# Walking a Minibinder Across a Bacterial IIB Subunit

The target is the lactose/cellobiose-specific IIB subunit of a bacterial phosphotransferase system, a protein that carries a phosphate group on its way to an incoming sugar. The binder is a 63-residue minibinder built from three helices.

Target sequence: MKKILVACGTGMATSTMISEKIKGILEEKGIDCVINQCILSEIASNASNVDLIVTSMRVDEEYNAPVLLGTAFLTGINEEEATEKLLEILS

Starting binder sequence: PNEDEEDALIRALRRRYSRRKLRILKDDLADELDAIEKNEEADEEEKRTYRLLYKVVKKILKQ

Predicted complex (target, then binder):
Amino acid sequence: MKKILVACGTGMATSTMISEKIKGILEEKGIDCVINQCILSEIASNASNVDLIVTSMRVDEEYNAPVLLGTAFLTGINEEEATEKLLEILS
Amino acid sequence: PNEDEEDALIRALRRRYSRRKLRILKDDLADELDAIEKNEEADEEEKRTYRLLYKVVKKILKQ
């Protein structure tokens, strides 16, 4: 069971669209996951026990989990590269 | 150039999202873009990406 935190600036729709795409990718690969969503300012309080943090914007802070920029999962552009990184981190 | 990048994004978003989802995304992007434009420390390439994304979503919905 992989625990993923998806964080974006203000909008729930952006994070939901990113979350839906990631879930679809992981389900296709047979990887069980749980995805929670928050805003960027809440990452620290929500990230204590997650395997990966995916953000809609670049963040400079360090957390207890890897951070992956998730813009490709929203737009579909360069998604193959983003998927490779996603699977590498969760492997 | 920017036009090639814009065209690629138009095609990607049209393929990926219904008009209903694009309307929802547009409203969300308006709020996010307002926040990132006011943040002087935000990455300029990231600002450019969100500006383009918002422009393209509006363009698709206008058609």
């Amino acid at each position: 069971m992989k625990k993923i935190l998806v964080a974006c600036g203000t909008g729930m729709a952006t994070s939901t669209m990113i979350s839906e795409k990631i879930k679809g990718i992981l389900e296709e690969k047979g990887i069980d996951c749980v995805i929670n969503q928050c805003i960027l300012s809440e990452i620290a309080s929500n990230a204590s026990n997650v395997d990966l943090i995916v953000t809609s914007m670049r963040v400079d802070e360090e957390y207890n989990a890897p951070v992956l920029l998730g813009t490709a999962f929203l737009t579909g552009i360069n998604e193959e590269e983003a998927t490779e990184k996603l699977l590498e981190i969760l492997s | 150039p920017n036009e090639d990048e814009e065209d690629a994004l138009i095609r990607a978003l049209r393929r990926r999202y219904s008009r209903r989802k694009l309307r929802i995304l547009k409203d969300d992007l308006a709020d996010e873009l307002d926040a990132i434009e006011k943040n002087e420390e935000a990455d300029e390439e990231e600002k450019r990406t969100y500006r383009l994304l918002y422009k393209v979503v509006k363009k698709i919905l206008k058609q």

Nobody has measured how tightly any of these designs bind; the structures and the outcomes below are all computed predictions.

## The site

The binder sits over one face of the target, made of the loop G9 to G11, the helix that follows it (M12 to K21), the loop S56 to R58, and the helix T71 to T75 with the G76 and I77 turn after it. The surface is mixed: methionines and threonines to pack against, exposed backbone to hydrogen-bond with, and a few charges, notably target K21, R58 and E79.

In the starting model, binder helix 1 lies along T75 and its neighbors, helix 2 crosses the G9 to T14 stretch, and helix 3 faces M57 and R58. Each variant below is compared with the parent sequence, meaning the best design so far.

## R16->V

This swap is on helix 1 of the binder. The predicted affinity of the R16->V variant, set against the parent sequence, comes out far behind, so R16 stays. In the parent, R16 forms a salt bridge with target E79, hydrogen-bonds to the backbone of F73 and L74, and packs on K21, T75 and G76. Valine is short and uncharged, so it can probably replace none of the polar contacts. The model of the variant doesn't settle on a reliable placement, so its new contacts can't be read.

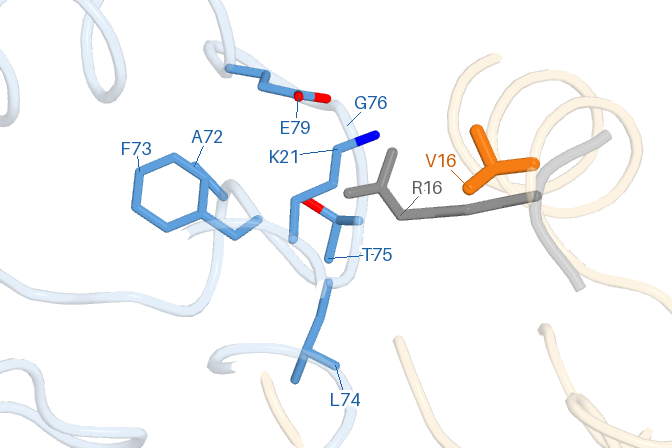
Close-up of R16->V near target residues K21, F73, L74, T75 and E79, with the old side chain in gray, the new one in orange and the target in blue. Throughout, dashed lines are the polar contacts of just the one model drawn; a bond that most other predictions lack is treated as absent in the text.

## A8->R

Residue 8 is also on helix 1, at the edge of the interface. Following A8->R, the complex with the target is predicted to be about equally stable, and the parent sequence stands. A8 only grazes target I77; R8 grazes I77 and N78. The long, charged side chain finds no acidic partner here, which likely explains why it adds so little. Binder L13 now packs on T75, yet the prediction doesn't move.

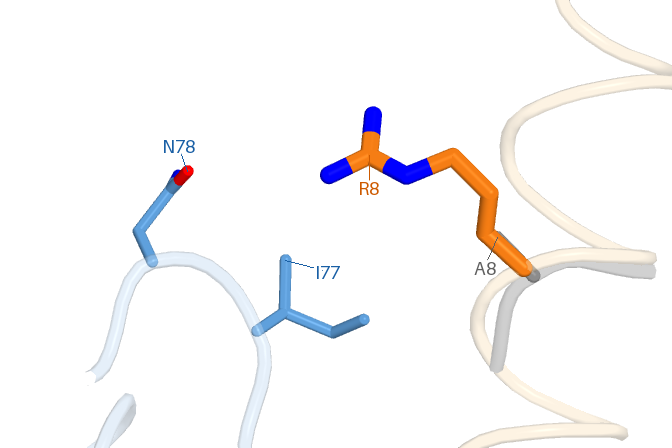
Close-up of A8->R beside target residues I77 and N78.

## D43->Q

D43 sits in the loop before helix 3. Predicted binding affinity following D43->Q turns out essentially unchanged, and D43 is kept. The aspartate has a salt bridge with target R58, while the neutral glutamine only brushes that residue. Losing a salt bridge might be expected to hurt; perhaps this one, at a loop position, contributes little. New packing by binder L13 on T75 and E32 on G11 may also compensate.

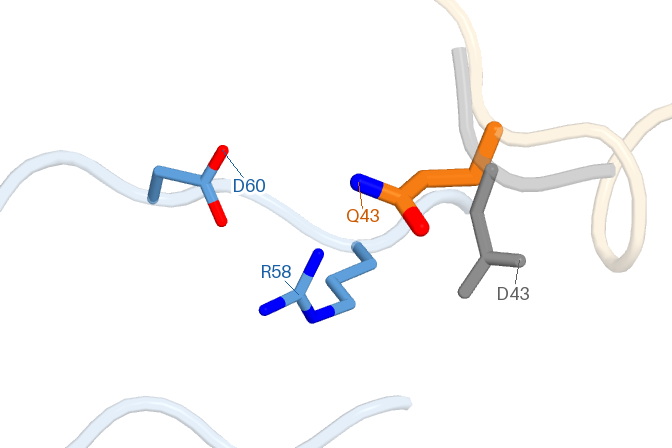
Close-up of D43->Q, with target residues R58 and D60.

## D31->G

D31 is on helix 2. D31->G in the binder is expected to leave affinity for the target about intact, so the parent sequence goes on unaltered. Both the aspartate and the glycine make only slight contact with target T10, so there is little at this position to lose. Glycine often loosens a helix, but no such cost shows in the prediction.

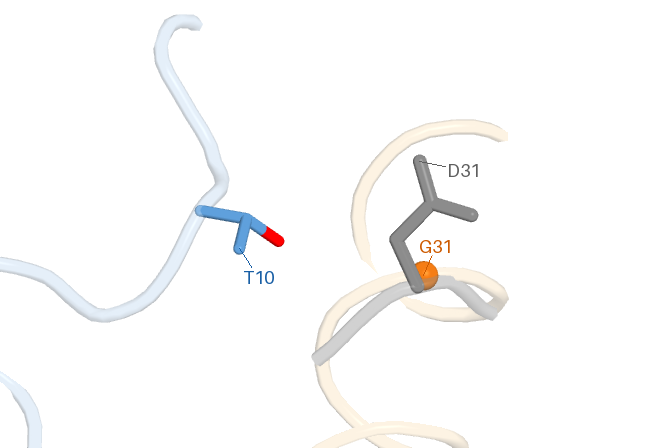
Close-up of D31->G next to target residue T10.

## D28->Q

D28 is on helix 2, facing the start of the target's first helix. Once D28->Q is made, the binder is predicted to grip the target more loosely than the parent sequence does, and D28 is retained. The aspartate hydrogen-bonds to the backbone of A13 and T14 and to T14 itself, and packs on G11 and A13. Q28 keeps only the packing on A13. Glutamine is polar but uncharged and longer, and it seems unable to take over the aspartate's hydrogen bonds.

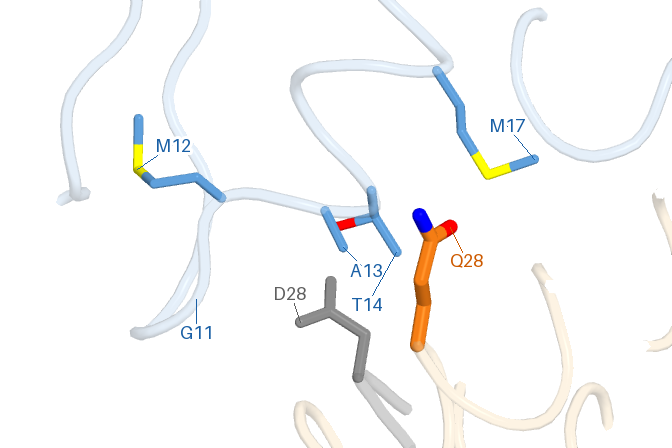
Close-up of D28->Q around target residues G11, M12, A13, T14 and M17.

## K21->M

This is the binder's own K21, at the start of helix 2, not the target's K21. The predicted affinity of the K21->M variant, set against the parent sequence, comes out about even, and the lysine remains. It has a salt bridge with target E20; methionine gives that up and only touches target M17. As with D43, a lost salt bridge carries no visible price, so this charge pair is probably a minor contributor.

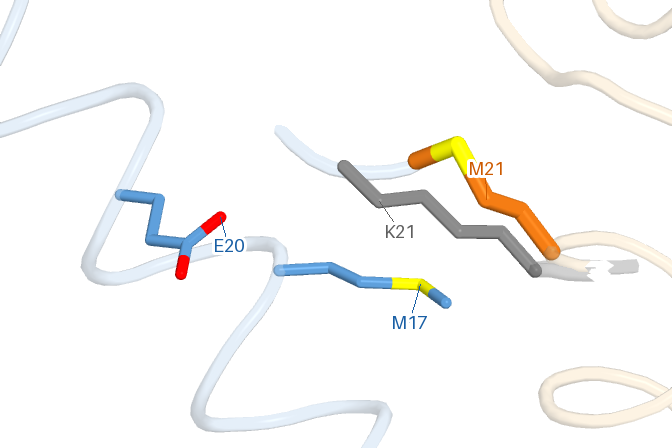
Close-up of binder K21->M, with target residues M17 and E20.

## T49->Y

T49 is on helix 3. Following T49->Y, the complex with the target is predicted to be more stable, and Y49 is carried forward into the parent sequence. The direct contacts hardly explain this: T49 grazes target T71, and Y49 grazes T75. Elsewhere, binder L13 packs on T75 and R16 on L74. The L13 contact also appeared in variants that gained nothing, so it can't be the whole answer. Tyrosine's larger aromatic surface may help, but the reason stays open.

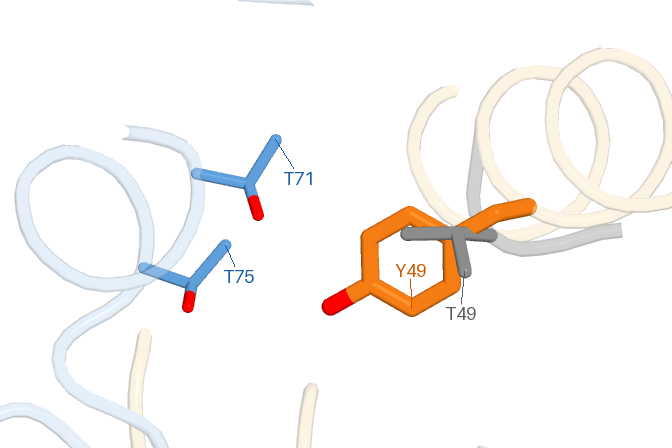
Close-up of T49->Y by target residues T71 and T75.

## R16->W

Position 16 is tested again, now with a large aromatic side chain. Predicted binding affinity following R16->W turns out far lower, and R16 stays in place. Tryptophan has plenty of surface but no positive charge to pair with target E79. Valine was small and tryptophan is big, so size alone doesn't seem to be the issue; what both lack is arginine's charge. Again the variant's pose is too uncertain to read contacts from.

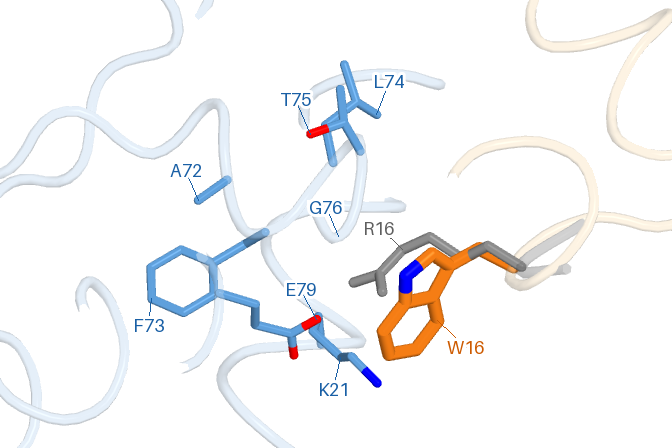
Close-up of R16->W laid onto the earlier design's pose, with target residues K21, F73, L74, T75 and E79.

## L9->M and Y17->V

These two swaps are made together, L9 on helix 1 and Y17 in the loop after it. The pair in the binder is expected to lower affinity for the target severely, and both original residues are kept. M9 still packs on target I77 but no longer on T75. V17 loses the hydrogen bond to the backbone of L74, having no hydroxyl, and nearly all the packing on M17. Binder A12, L13 and R16 also lose packing. The two swaps can't be separated, though the loss at Y17 is the larger one on paper.

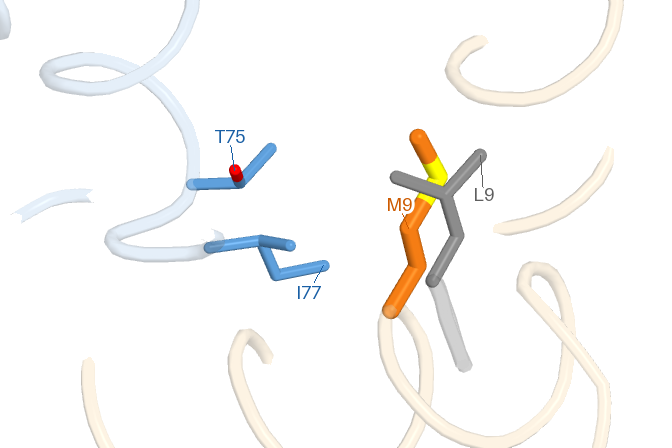
Close-up of L9->M against target residues T75 and I77.

## E46->D

E46 is on helix 3, over the target's M57 and R58. Once E46->D is made, the binder is predicted to grip the target far more tightly than the parent sequence does, and D46 joins the parent. Both acids pack on M57 and R58 and hydrogen-bond to the backbone of R58. Only the aspartate also forms a salt bridge with R58. The charge is the same, so the shorter side chain presumably fits this spot better.

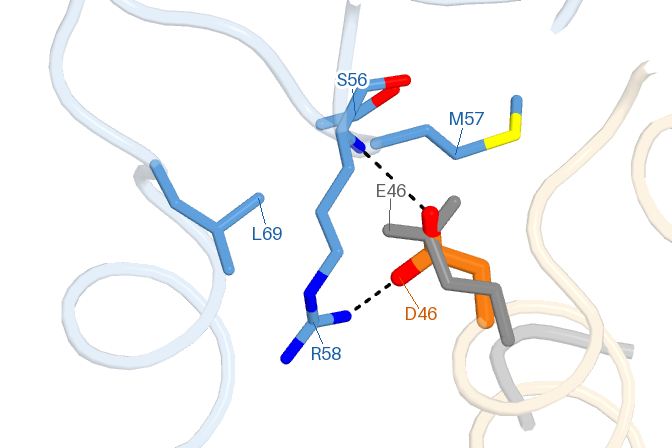
Close-up of E46->D, with target residues S56, M57, R58 and L69.

## E32->H and Y50->T

E32 lies on helix 2 and Y50 on helix 3, and they change together. The predicted affinity of this variant, set against the parent sequence, comes out far behind, so E32 and Y50 return. E32 hydrogen-bonds along the target's G9 to G11 loop; H32 only packs on G9. Y50 hydrogen-bonds to the backbone of S56, and the shorter T50 has no lasting contact. Two sets of polar contacts vanish at once, which likely accounts for the drop, but not for how it divides between them.

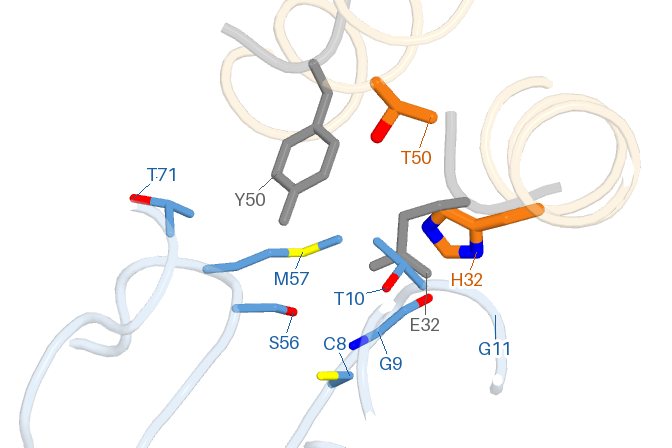
Close-up of E32->H and Y50->T, with target residues C8, G9, T10, G11, S56, M57 and T71.

## A12->V and L53->M

A12 is on helix 1 and L53 on helix 3. Following this pair of swaps, the complex with the target is predicted to be about equally stable, and the parent sequence carries on. V12 packs on target G76 as well as I77, and M53 keeps the leucine's packing on T75. These are exchanges of one greasy side chain for another, so a small net effect is plausible, though two opposite effects could also cancel.

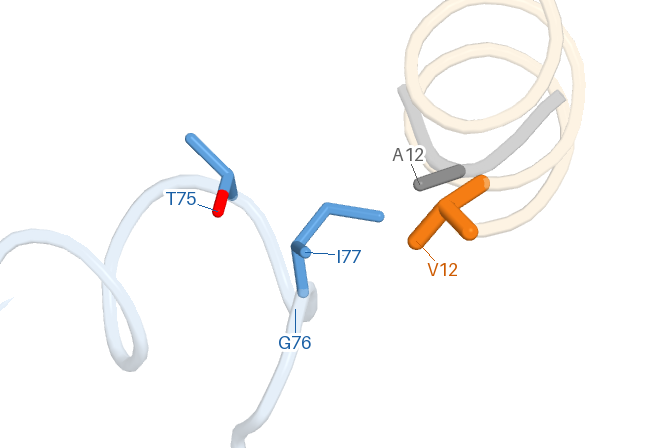
Close-up of A12->V at target residues T75, G76 and I77.

## R16->K and E45->A

Here position 16 keeps its positive charge, while E45 on helix 3 is trimmed to alanine. Predicted binding affinity following the two swaps turns out far lower, and neither is adopted. K16 still packs on target L74 and T75 but loses the salt bridge with E79 and the hydrogen bonds to the backbone of F73 and L74. Position 45 scarcely touches R58 before or after. The lysine is therefore the likelier culprit: charge alone seems not to be enough, perhaps because lysine has fewer hydrogen-bonding groups than arginine.

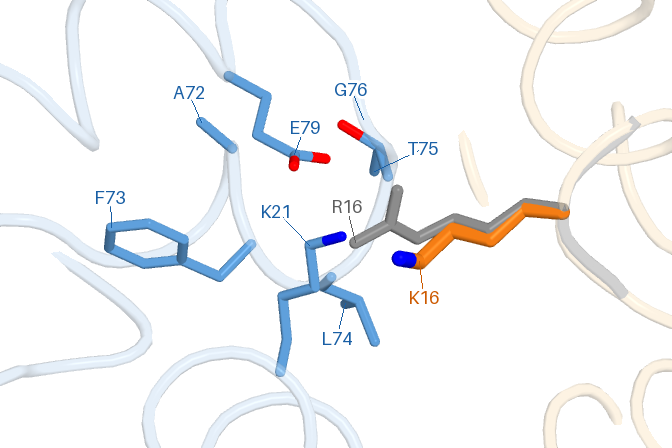
Close-up of R16->K, with target residues K21, F73, L74, T75 and E79.

## L13->A

L13 is on helix 1. L13->A in the binder is expected to lower affinity for the target sharply, and the leucine is kept. L13 packs on target T75, while A13 has no steady contact with the target at all. Alanine is probably just too small to fill the space.

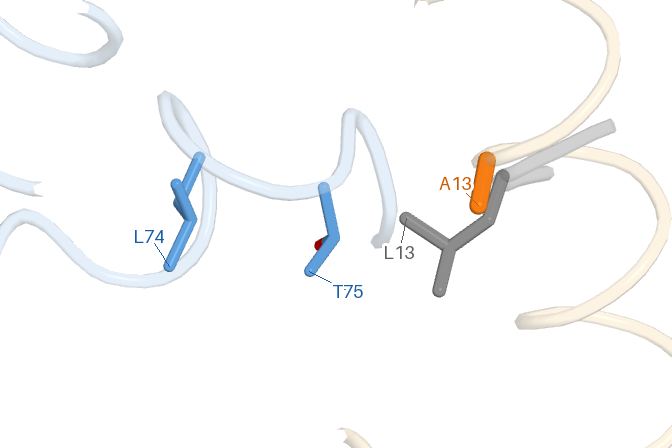
Close-up of L13->A beside target residues L74 and T75.

## L13->I and E45->W

Position 13 now receives a side chain of leucine's size but different shape, along with a tryptophan at position 45. Once both are made, the binder is predicted to grip the target more loosely than the parent sequence does, and the parent is unaltered. I13 still packs on target T75, and W45 gains packing on R58. The contacts therefore don't explain the loss, and either swap could be responsible.

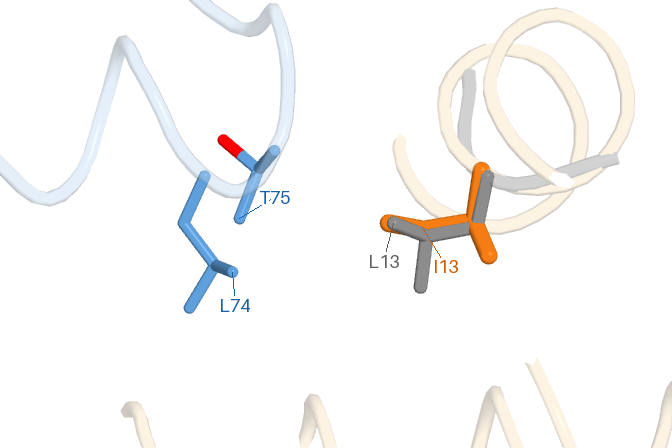
Close-up of L13->I beside target residues L74 and T75.

## A12->S and I36->L

A12 is on helix 1, and I36 is on helix 2. The predicted affinity of this variant, set against the parent sequence, comes out ahead, and both swaps are carried forward. S12 trades the alanine's packing on target I77 for a hydrogen bond to the backbone of T75, which its hydroxyl makes possible. L36 packs on M57 just as the isoleucine did. The new hydrogen bond is a plausible source of the gain, but the pair was never split.

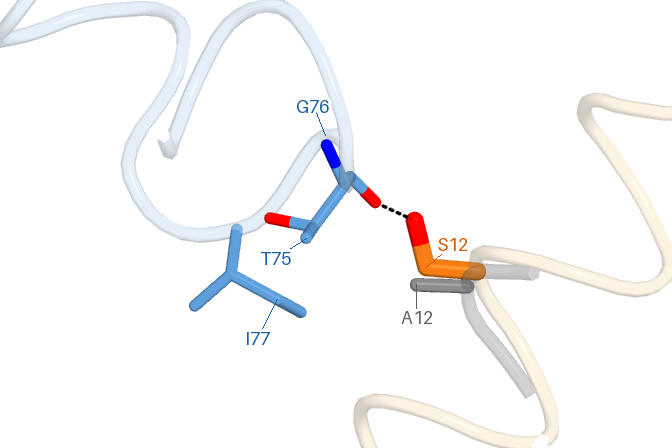
Close-up of A12->S, with target residues T75, G76 and I77.

## The final design

The best design is this last parent sequence, which carries A12->S, I36->L, E46->D and T49->Y. It is predicted to bind far better than the starting design.

Final binder sequence: PNEDEEDALIRSLRRRYSRRKLRILKDDLADELDALEKNEEADEEDKRYYRLLYKVVKKILKQ

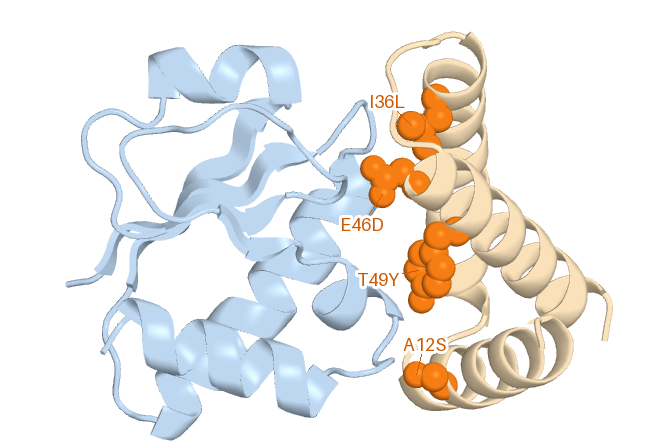
The whole final complex, target in pale blue and binder in pale orange, with the side chains that differ from the start shown as orange spheres.

## What this target wants from a binder

The predictions favor an arginine at position 16 above all. Valine, tryptophan and lysine all fall far behind there, the lysine alongside a second swap, so the site appears to want both the charge facing E79 and arginine's hydrogen bonds to the F73 and L74 backbone.

Near T75, position 13 favors leucine: alanine is far too small, and isoleucine did worse in company with E45->W. Position 12 tolerates small side chains, with serine promising but untested alone. L9 and Y17 are best left as they are, since changing them together costs a great deal.

Over the G9 to T14 stretch, an acid at position 28 is favored over glutamine, and E32 probably matters too, though it was only changed together with Y50. Against R58, an aspartate at position 46 is the clearest gain, better than the longer glutamate. Tyrosine at 49 helps for reasons the contacts don't show.

The wider lesson is to judge a contact by what happens when it is removed. The salt bridges from binder D43 and K21 look valuable but can go at little predicted cost, and edge positions such as 8 and 31 offer little either way. What to avoid is stripping polar side chains that reach the target's backbone, or shrinking the leucine that packs on T75.